Fitting a minibinder to the loops of a Rieske domain

A protein surface made mostly of loops poses a mixed chemical problem. Exposed backbone groups need hydrogen bonds to replace the water a binder pushes away, while aromatic, aliphatic and charged side chains nearby each call for a different partner. The target here, a Rieske domain-containing protein from Alphaproteobacteria, presents such a surface to a helical minibinder of 73 residues.

The target sequence is: MAIPEREEILVGDAAELVEGKFKIIKQGTLNIGVTRLRDGTIRAVRNRCPHKGAAICKGIIGGTWPPSAPGDLAYDREGEILVCPWHGFEYDLKTGDELYRKVPTRLRFYEVIERERKIYLLVARGAADTQDSDASAA

The starting binder is: GEEEEEEKAKEFSEKARELLIALLKKFGVSEKQIEKILKILKKGNPEEIKPFIYQIVKALARQKGLFDFFFFN

All structures and binding changes described here are computed, with nothing measured in a lab. Mutations are always in the binder, and each design is built on and compared with the best design so far.

What does Tyr54Phe + Phe67Val do? Predicted affinity stays about the same, so the starting design stands. Both positions are in the binder's third helix. Phe54 rests against the target's His87 as tyrosine did, suggesting that the hydroxyl is dispensable. Val67 gives up phenylalanine's contact with target Arg101 at no apparent cost.

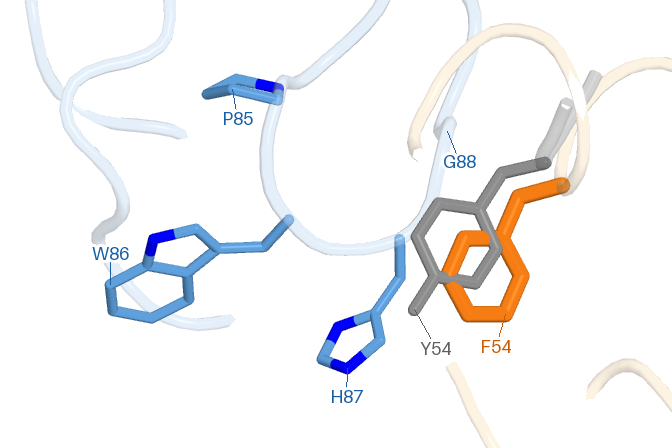
Tyr54Phe beside target Trp86 and His87, with the old side chain in gray, the new one in orange and target residues in blue. The close-ups each come from a single predicted structure, whose polar contacts are dashed; the text counts only contacts that most of the models share.

How does Lys50Arg + Arg62Tyr fare? It scores level with the start. Position 50 only grazes the target either way. Arg62, in the third helix, hydrogen-bonds to the backbone of target Trp65, forms a salt bridge with Glu90 and touches Tyr100, whereas tyrosine leans on target Pro67. The binder's Lys58 takes over the salt bridge, which may offset the loss.

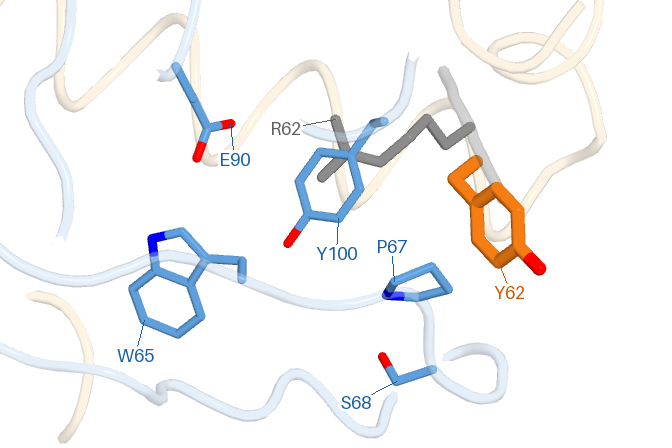
Arg62Tyr with target Trp65, Pro67, Glu90 and Tyr100.

What about Glu35Arg + Lys58Ala? Expected binding is essentially unchanged. Position 35, in the second helix, has no lasting target contact whichever charge it carries, and the binder's Lys58 only skims target His87, Gly88 and Phe89, so alanine removes little.

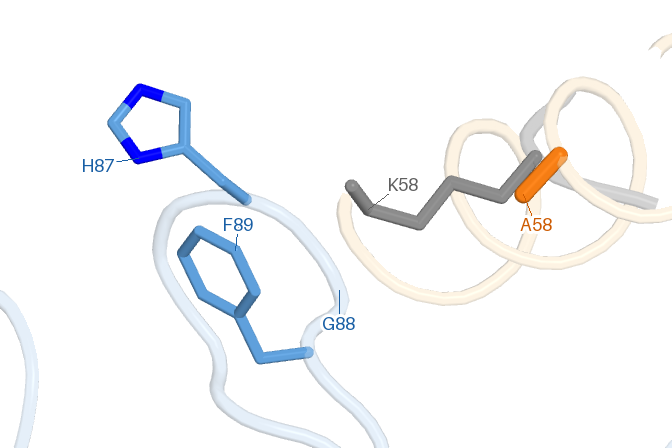
Lys58Ala near target His87, Gly88 and Phe89.

Does Lys50Val + Phe71Trp change the prediction? Hardly at all. In the third helix, valine drops a faint contact with target Pro85 and Trp86, while tryptophan just reaches target Arg101. Both positions appear peripheral.

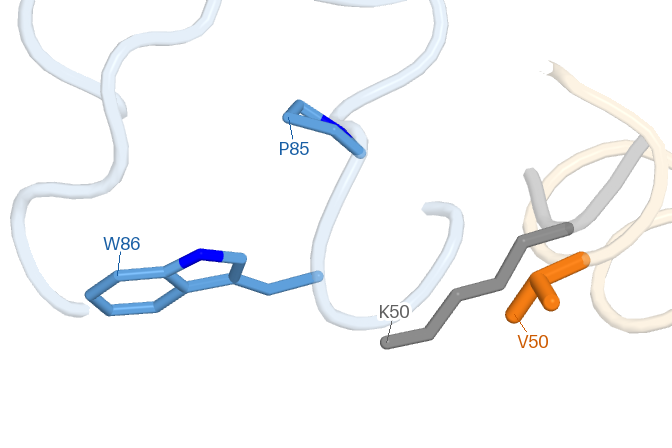
Lys50Val beside target Pro85 and Trp86.

Where does Glu48Ile + Phe72Met land? It scores about the same as the start. Isoleucine, in the loop before the third helix, lies against target Ile60 as glutamate did, and methionine loses Phe72's contact with target Arg101. The more hydrophobic loop residue brings no evident gain in this pairing.

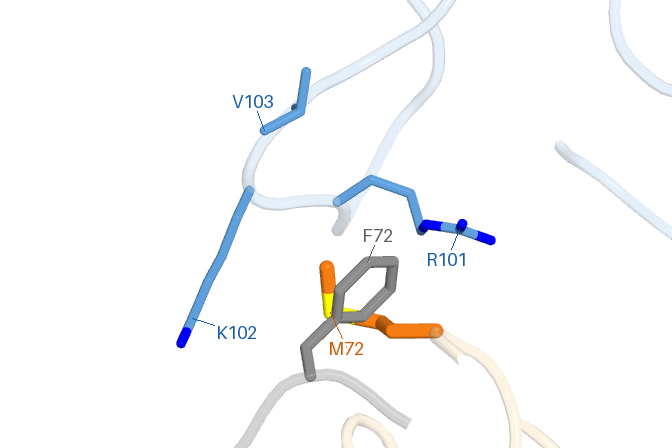
Phe72Met near target Arg101, Lys102 and Val103, with the old binder laid onto the new pose.

What comes of Ile40Phe + Leu60Ala? Predicted affinity falls steeply, and the binder cannot be placed reliably on the target. In the start, Ile40 of the second helix sits against target Trp65 and Tyr75, and Leu60 of the third covers target Leu73. A rigid ring may crowd the first spot, or alanine may leave a hollow at the second; the two effects cannot be separated.

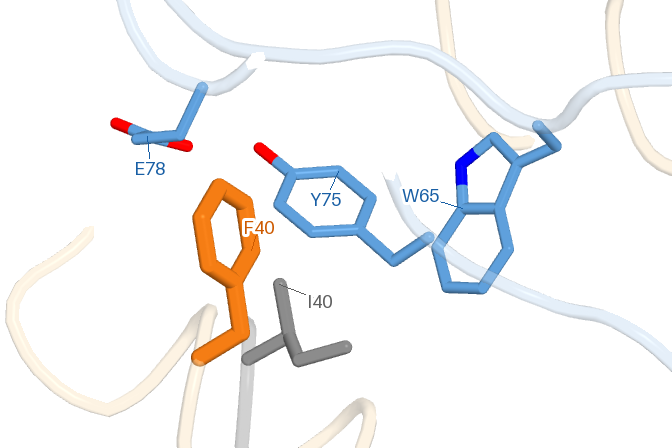
Ile40Phe near target Trp65, Tyr75 and Glu78, with the variant laid onto the earlier design's pose.

What happens with Glu48Arg + Arg62Glu? It is expected to be a weaker binder. Arg48 adds a hydrogen bond to target Tyr75 and a salt bridge to Glu78, but Glu62 loses arginine's hold on target Trp65, Glu90 and Tyr100. The binder's Lys58 again picks up the salt bridge. Since tyrosine is tolerated at 62, the trouble may be an acid that makes no replacement contact and shares the charge of target Glu90.

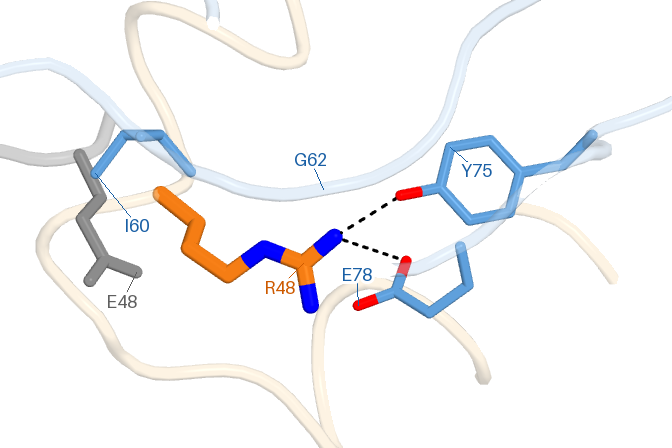
Glu48Arg with target Ile60, Tyr75 and Glu78.

How does Ile40Leu + Lys58Asp compare? It scores on a par with the start, which remains the best design so far. Leucine keeps isoleucine's contacts with target Trp65 and Tyr75. Aspartate, replacing a loosely engaged lysine, forms a salt bridge with target Arg101 but also sits near the negative Glu90, so attraction and repulsion may cancel.

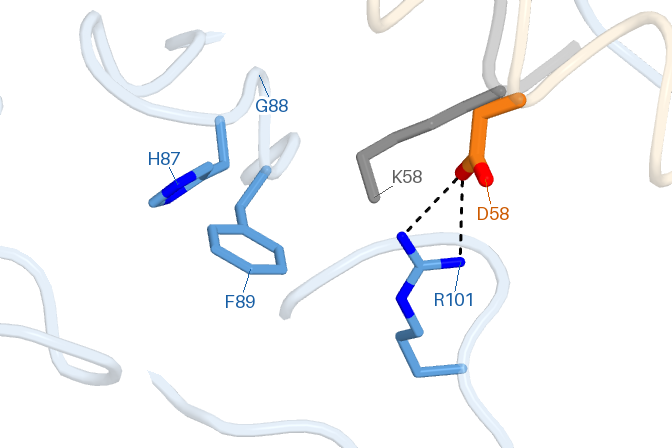
Lys58Asp with target His87, Gly88, Phe89 and Arg101.

And Ile40Leu + Glu48Gln? Predicted affinity rises, and both mutations are carried forward. The contacts do not explain the gain: position 40 still meets target Trp65 and Tyr75, and position 48 still meets Ile60. Removing a negative charge near target Glu78 could help, although the earlier design with an uncharged isoleucine at 48 shows no gain, so neither mutation can take the credit alone.

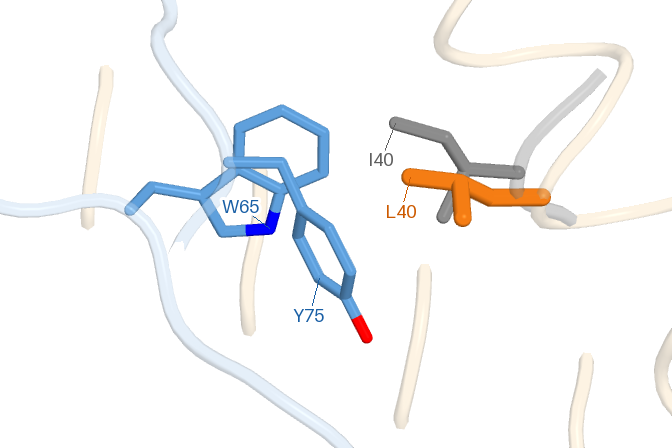
Ile40Leu against target Trp65 and Tyr75.

What is the effect of Ile37Leu + Phe52Pro? It scores far below the best design so far. Ile37, in the second helix, lies against target Trp65 and Leu73, whereas leucine merely brushes Trp65. In the third helix, Phe52 also presses on that tryptophan, and proline meets target Ile60 instead. Uncovering the large indole ring is a plausible cause, and proline, lacking a backbone NH, may also distort the helix.

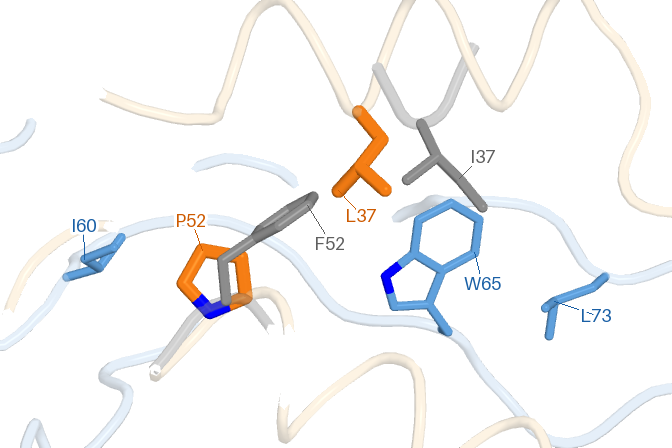
Ile37Leu + Phe52Pro with target Ile60, Trp65 and Leu73.

What does Gln33Tyr + Ile37Val bring? It is expected to be a stronger binder and becomes the best design so far. In the second helix, tyrosine trades glutamine's hydrogen bond to target Asp72 for packing along Asp72, Leu73 and Ala74, while the smaller Val37 keeps Trp65 and lets go of Leu73. The binder's Ser30 also gains a backbone-to-backbone hydrogen bond with target Gly71, and its Lys36 reaches target Tyr75. Together, a broad ring and a trimmed neighbor may seat the helix better along this loop.

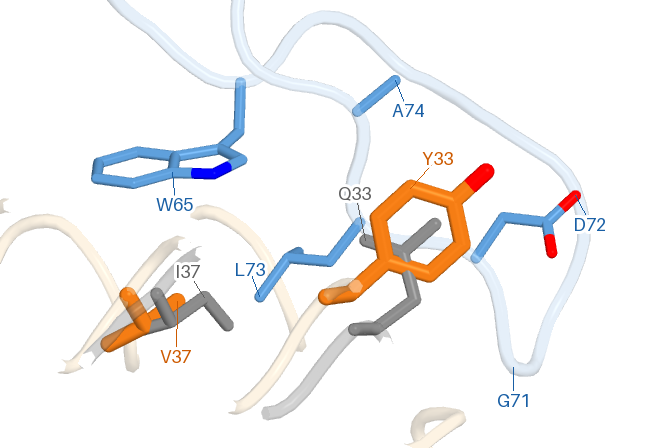
Gln33Tyr + Ile37Val with target Trp65, Asp72, Leu73 and Ala74.

How does Gly28Lys + Gln63Asn turn out? Predicted affinity falls sharply. Gln63, in the third helix, hydrogen-bonds to target Ser68 and the backbone of Asp72. Asparagine, one carbon shorter, finds Pro67 and the Ser68 backbone instead. The binder shifts, losing Ser30's bond to target Gly71 and much of Tyr33's packing. Loop position 28 makes only glancing contact before and after, though replacing a flexible glycine could matter too.

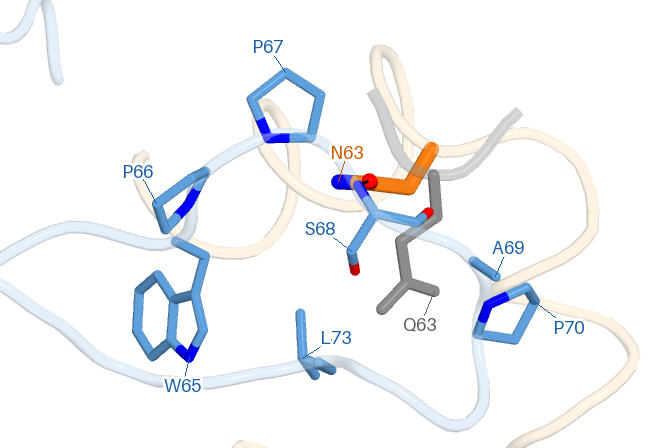
Gln63Asn with target Pro67, Ser68, Ala69 and Pro70.

What about Pro51Gly + Phe72Leu? The pair is expected to hurt binding badly. Pro51, early in the third helix, rests on target Ile60 and Pro85. Glycine swaps that packing for a backbone hydrogen bond with Pro85, and farther away Ser30 and Tyr33 lose contacts. Position 72 has no stable target contact either way, so suspicion falls on the loss of proline's rigid, nonpolar ring.

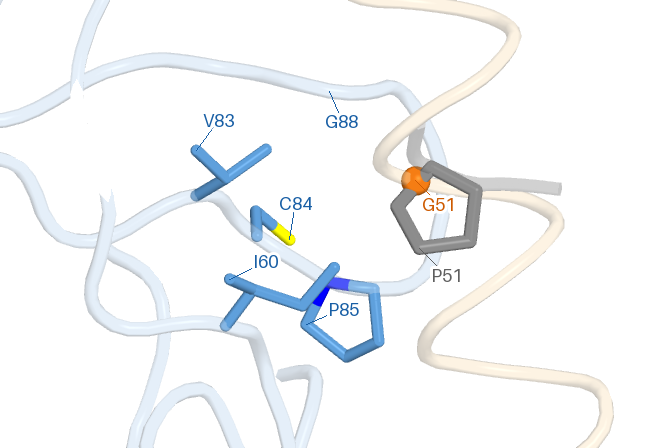
Pro51Gly with target Ile60, Val83 and Pro85.

Where does Phe12Thr + Gln63Asn land? It scores far below the best design so far. Position 12, in the first helix, stays off the target, though it could affect the binder's fold. Asn63 bonds to target Ser68 but misses the Asp72 backbone that glutamine reaches, and the binder again shifts at the expense of Ser30 and Tyr33. Similar damage with a different partner mutation points toward the shortened side chain.

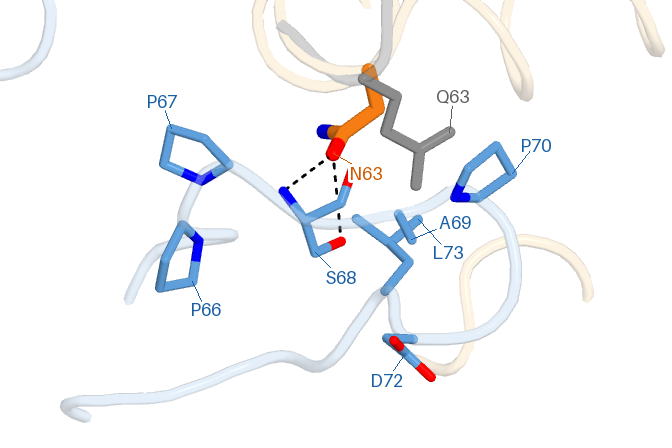
Gln63Asn with target Pro67, Ser68 and Asp72.

What happens with Val29Thr + Gln48Asn? It scores above the best design so far, and both loop mutations are kept. Thr29 settles on target Leu73, which valine only brushes. Gln48 by now hydrogen-bonds to the backbone of target Gly59; asparagine bonds to the backbones of both target Lys58 and Gly59 while staying against Ile60. The binder's Ser30 adds a further hydrogen bond to target Gly71. Here the shorter amide seems to match the distance to the target's backbone, although the gain belongs to the pair.

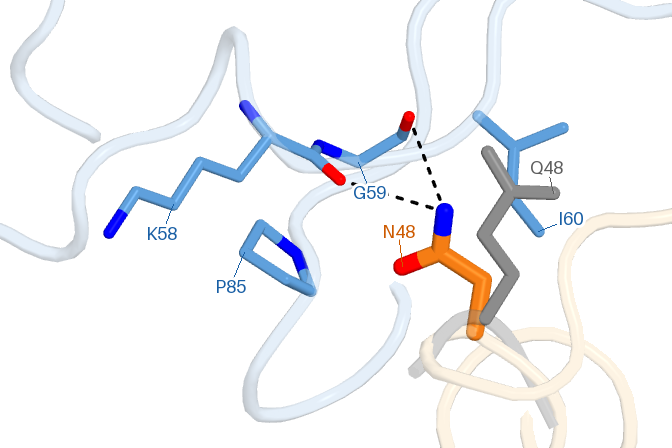
Gln48Asn with target Lys58, Gly59 and Ile60.

How does Lys43Tyr + Gln55Ser fare? It is expected to be a much weaker binder, and no trustworthy bound structure emerges. Lys43, in the second helix, only grazes target Glu78. Gln55, in the third, hydrogen-bonds to target Glu90 and the Gly63 backbone while lying against Trp65 and Val83. Serine is probably too short to span these partners, though the tyrosine may share the blame.

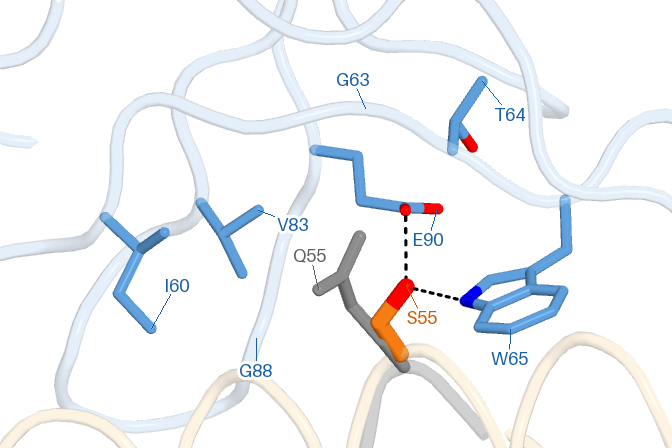
Gln55Ser with target Gly63, Trp65, Val83 and Glu90.

What does Ser30Lys + Gln63Asn do? Predicted affinity falls a long way. Lys30, in the loop before the second helix, loses serine's hydrogen bonds to target Gly71 and scarcely reaches Asp72. Asn63 engages only target Ser68, giving up glutamine's bonds to the backbones of Ala69 and Asp72. Three different pairings with Asn63 now score far lower, suggesting that glutamine's reach matters.

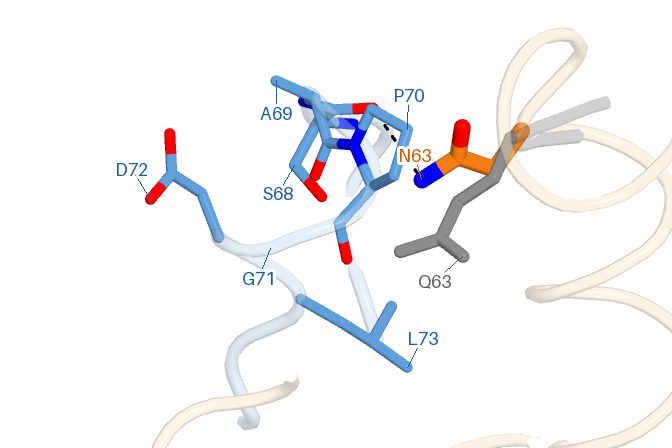
Gln63Asn with target Ser68, Ala69, Gly71 and Asp72.

And Leu40Val + Pro51Val? It scores below the best design so far. Val40 still touches target Trp65 and Tyr75, and Val51 adds Ile60 and Val83 to proline's contact with Pro85, so the local contacts do not explain the drop. Elsewhere, Thr29 leaves target Leu73, and Ser30 and Asn48 lose some of their hydrogen bonding, hinting that the binder's loops sit less snugly.

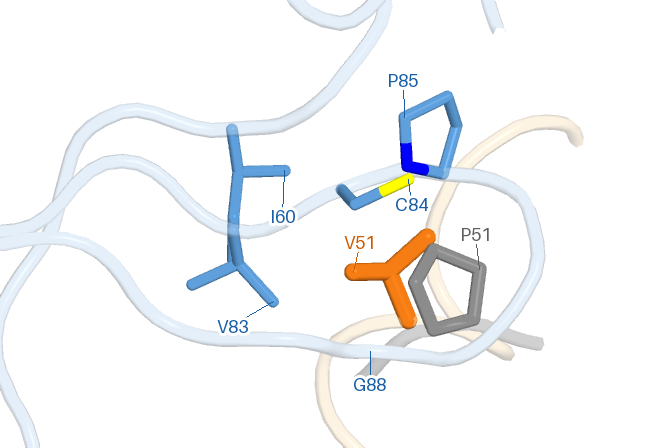
Pro51Val with target Ile60, Val83 and Pro85.

The best design overall carries Val29Thr + Gln33Tyr + Ile37Val + Ile40Leu + Glu48Asn. It scores far above the start, and its interface is predicted with confidence.

Its sequence is: GEEEEEEKAKEFSEKARELLIALLKKFGTSEKYIEKVLKLLKKGNPENIKPFIYQIVKALARQKGLFDFFFFN

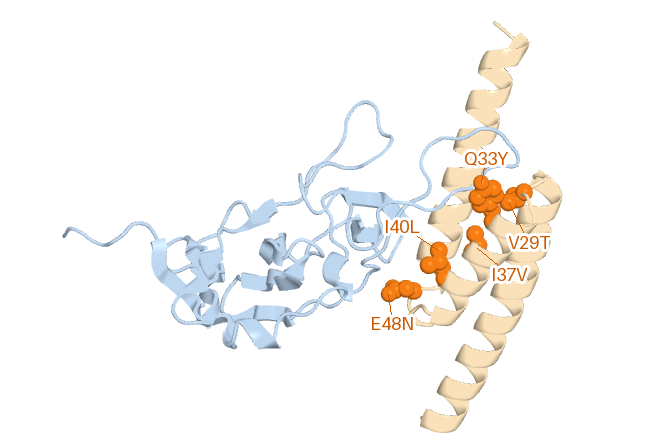
The whole final complex, with the target in pale blue, the binder in pale orange and side chains that differ from the start as orange spheres.

The predictions favor a binder that surrounds target Trp65 with nonpolar side chains, here Val37, Leu40, Phe52, Ile56 and Ala59, and covers target Leu73 with Thr29, Leu60 and an aromatic ring at 33. Around that patch they favor polar groups of the proper length to reach exposed target backbone: serine at 30 for Gly71, asparagine at 48 for Lys58 and Gly59, glutamine at 55 for Gly63, and glutamine at 63 for Ala69 and Asp72. Arginine at 62 complements target Glu90, though tyrosine is tolerated, and binder positions 35, 50, 58, 67 and 71 appear forgiving.

The changes to avoid, each inferred from paired mutations, are shortening the glutamines at 55 or 63, placing an acid at 62, replacing Pro51 with glycine or valine, and disturbing the nonpolar patch with a proline at 52, a bulky ring at 40 or an alanine at 60.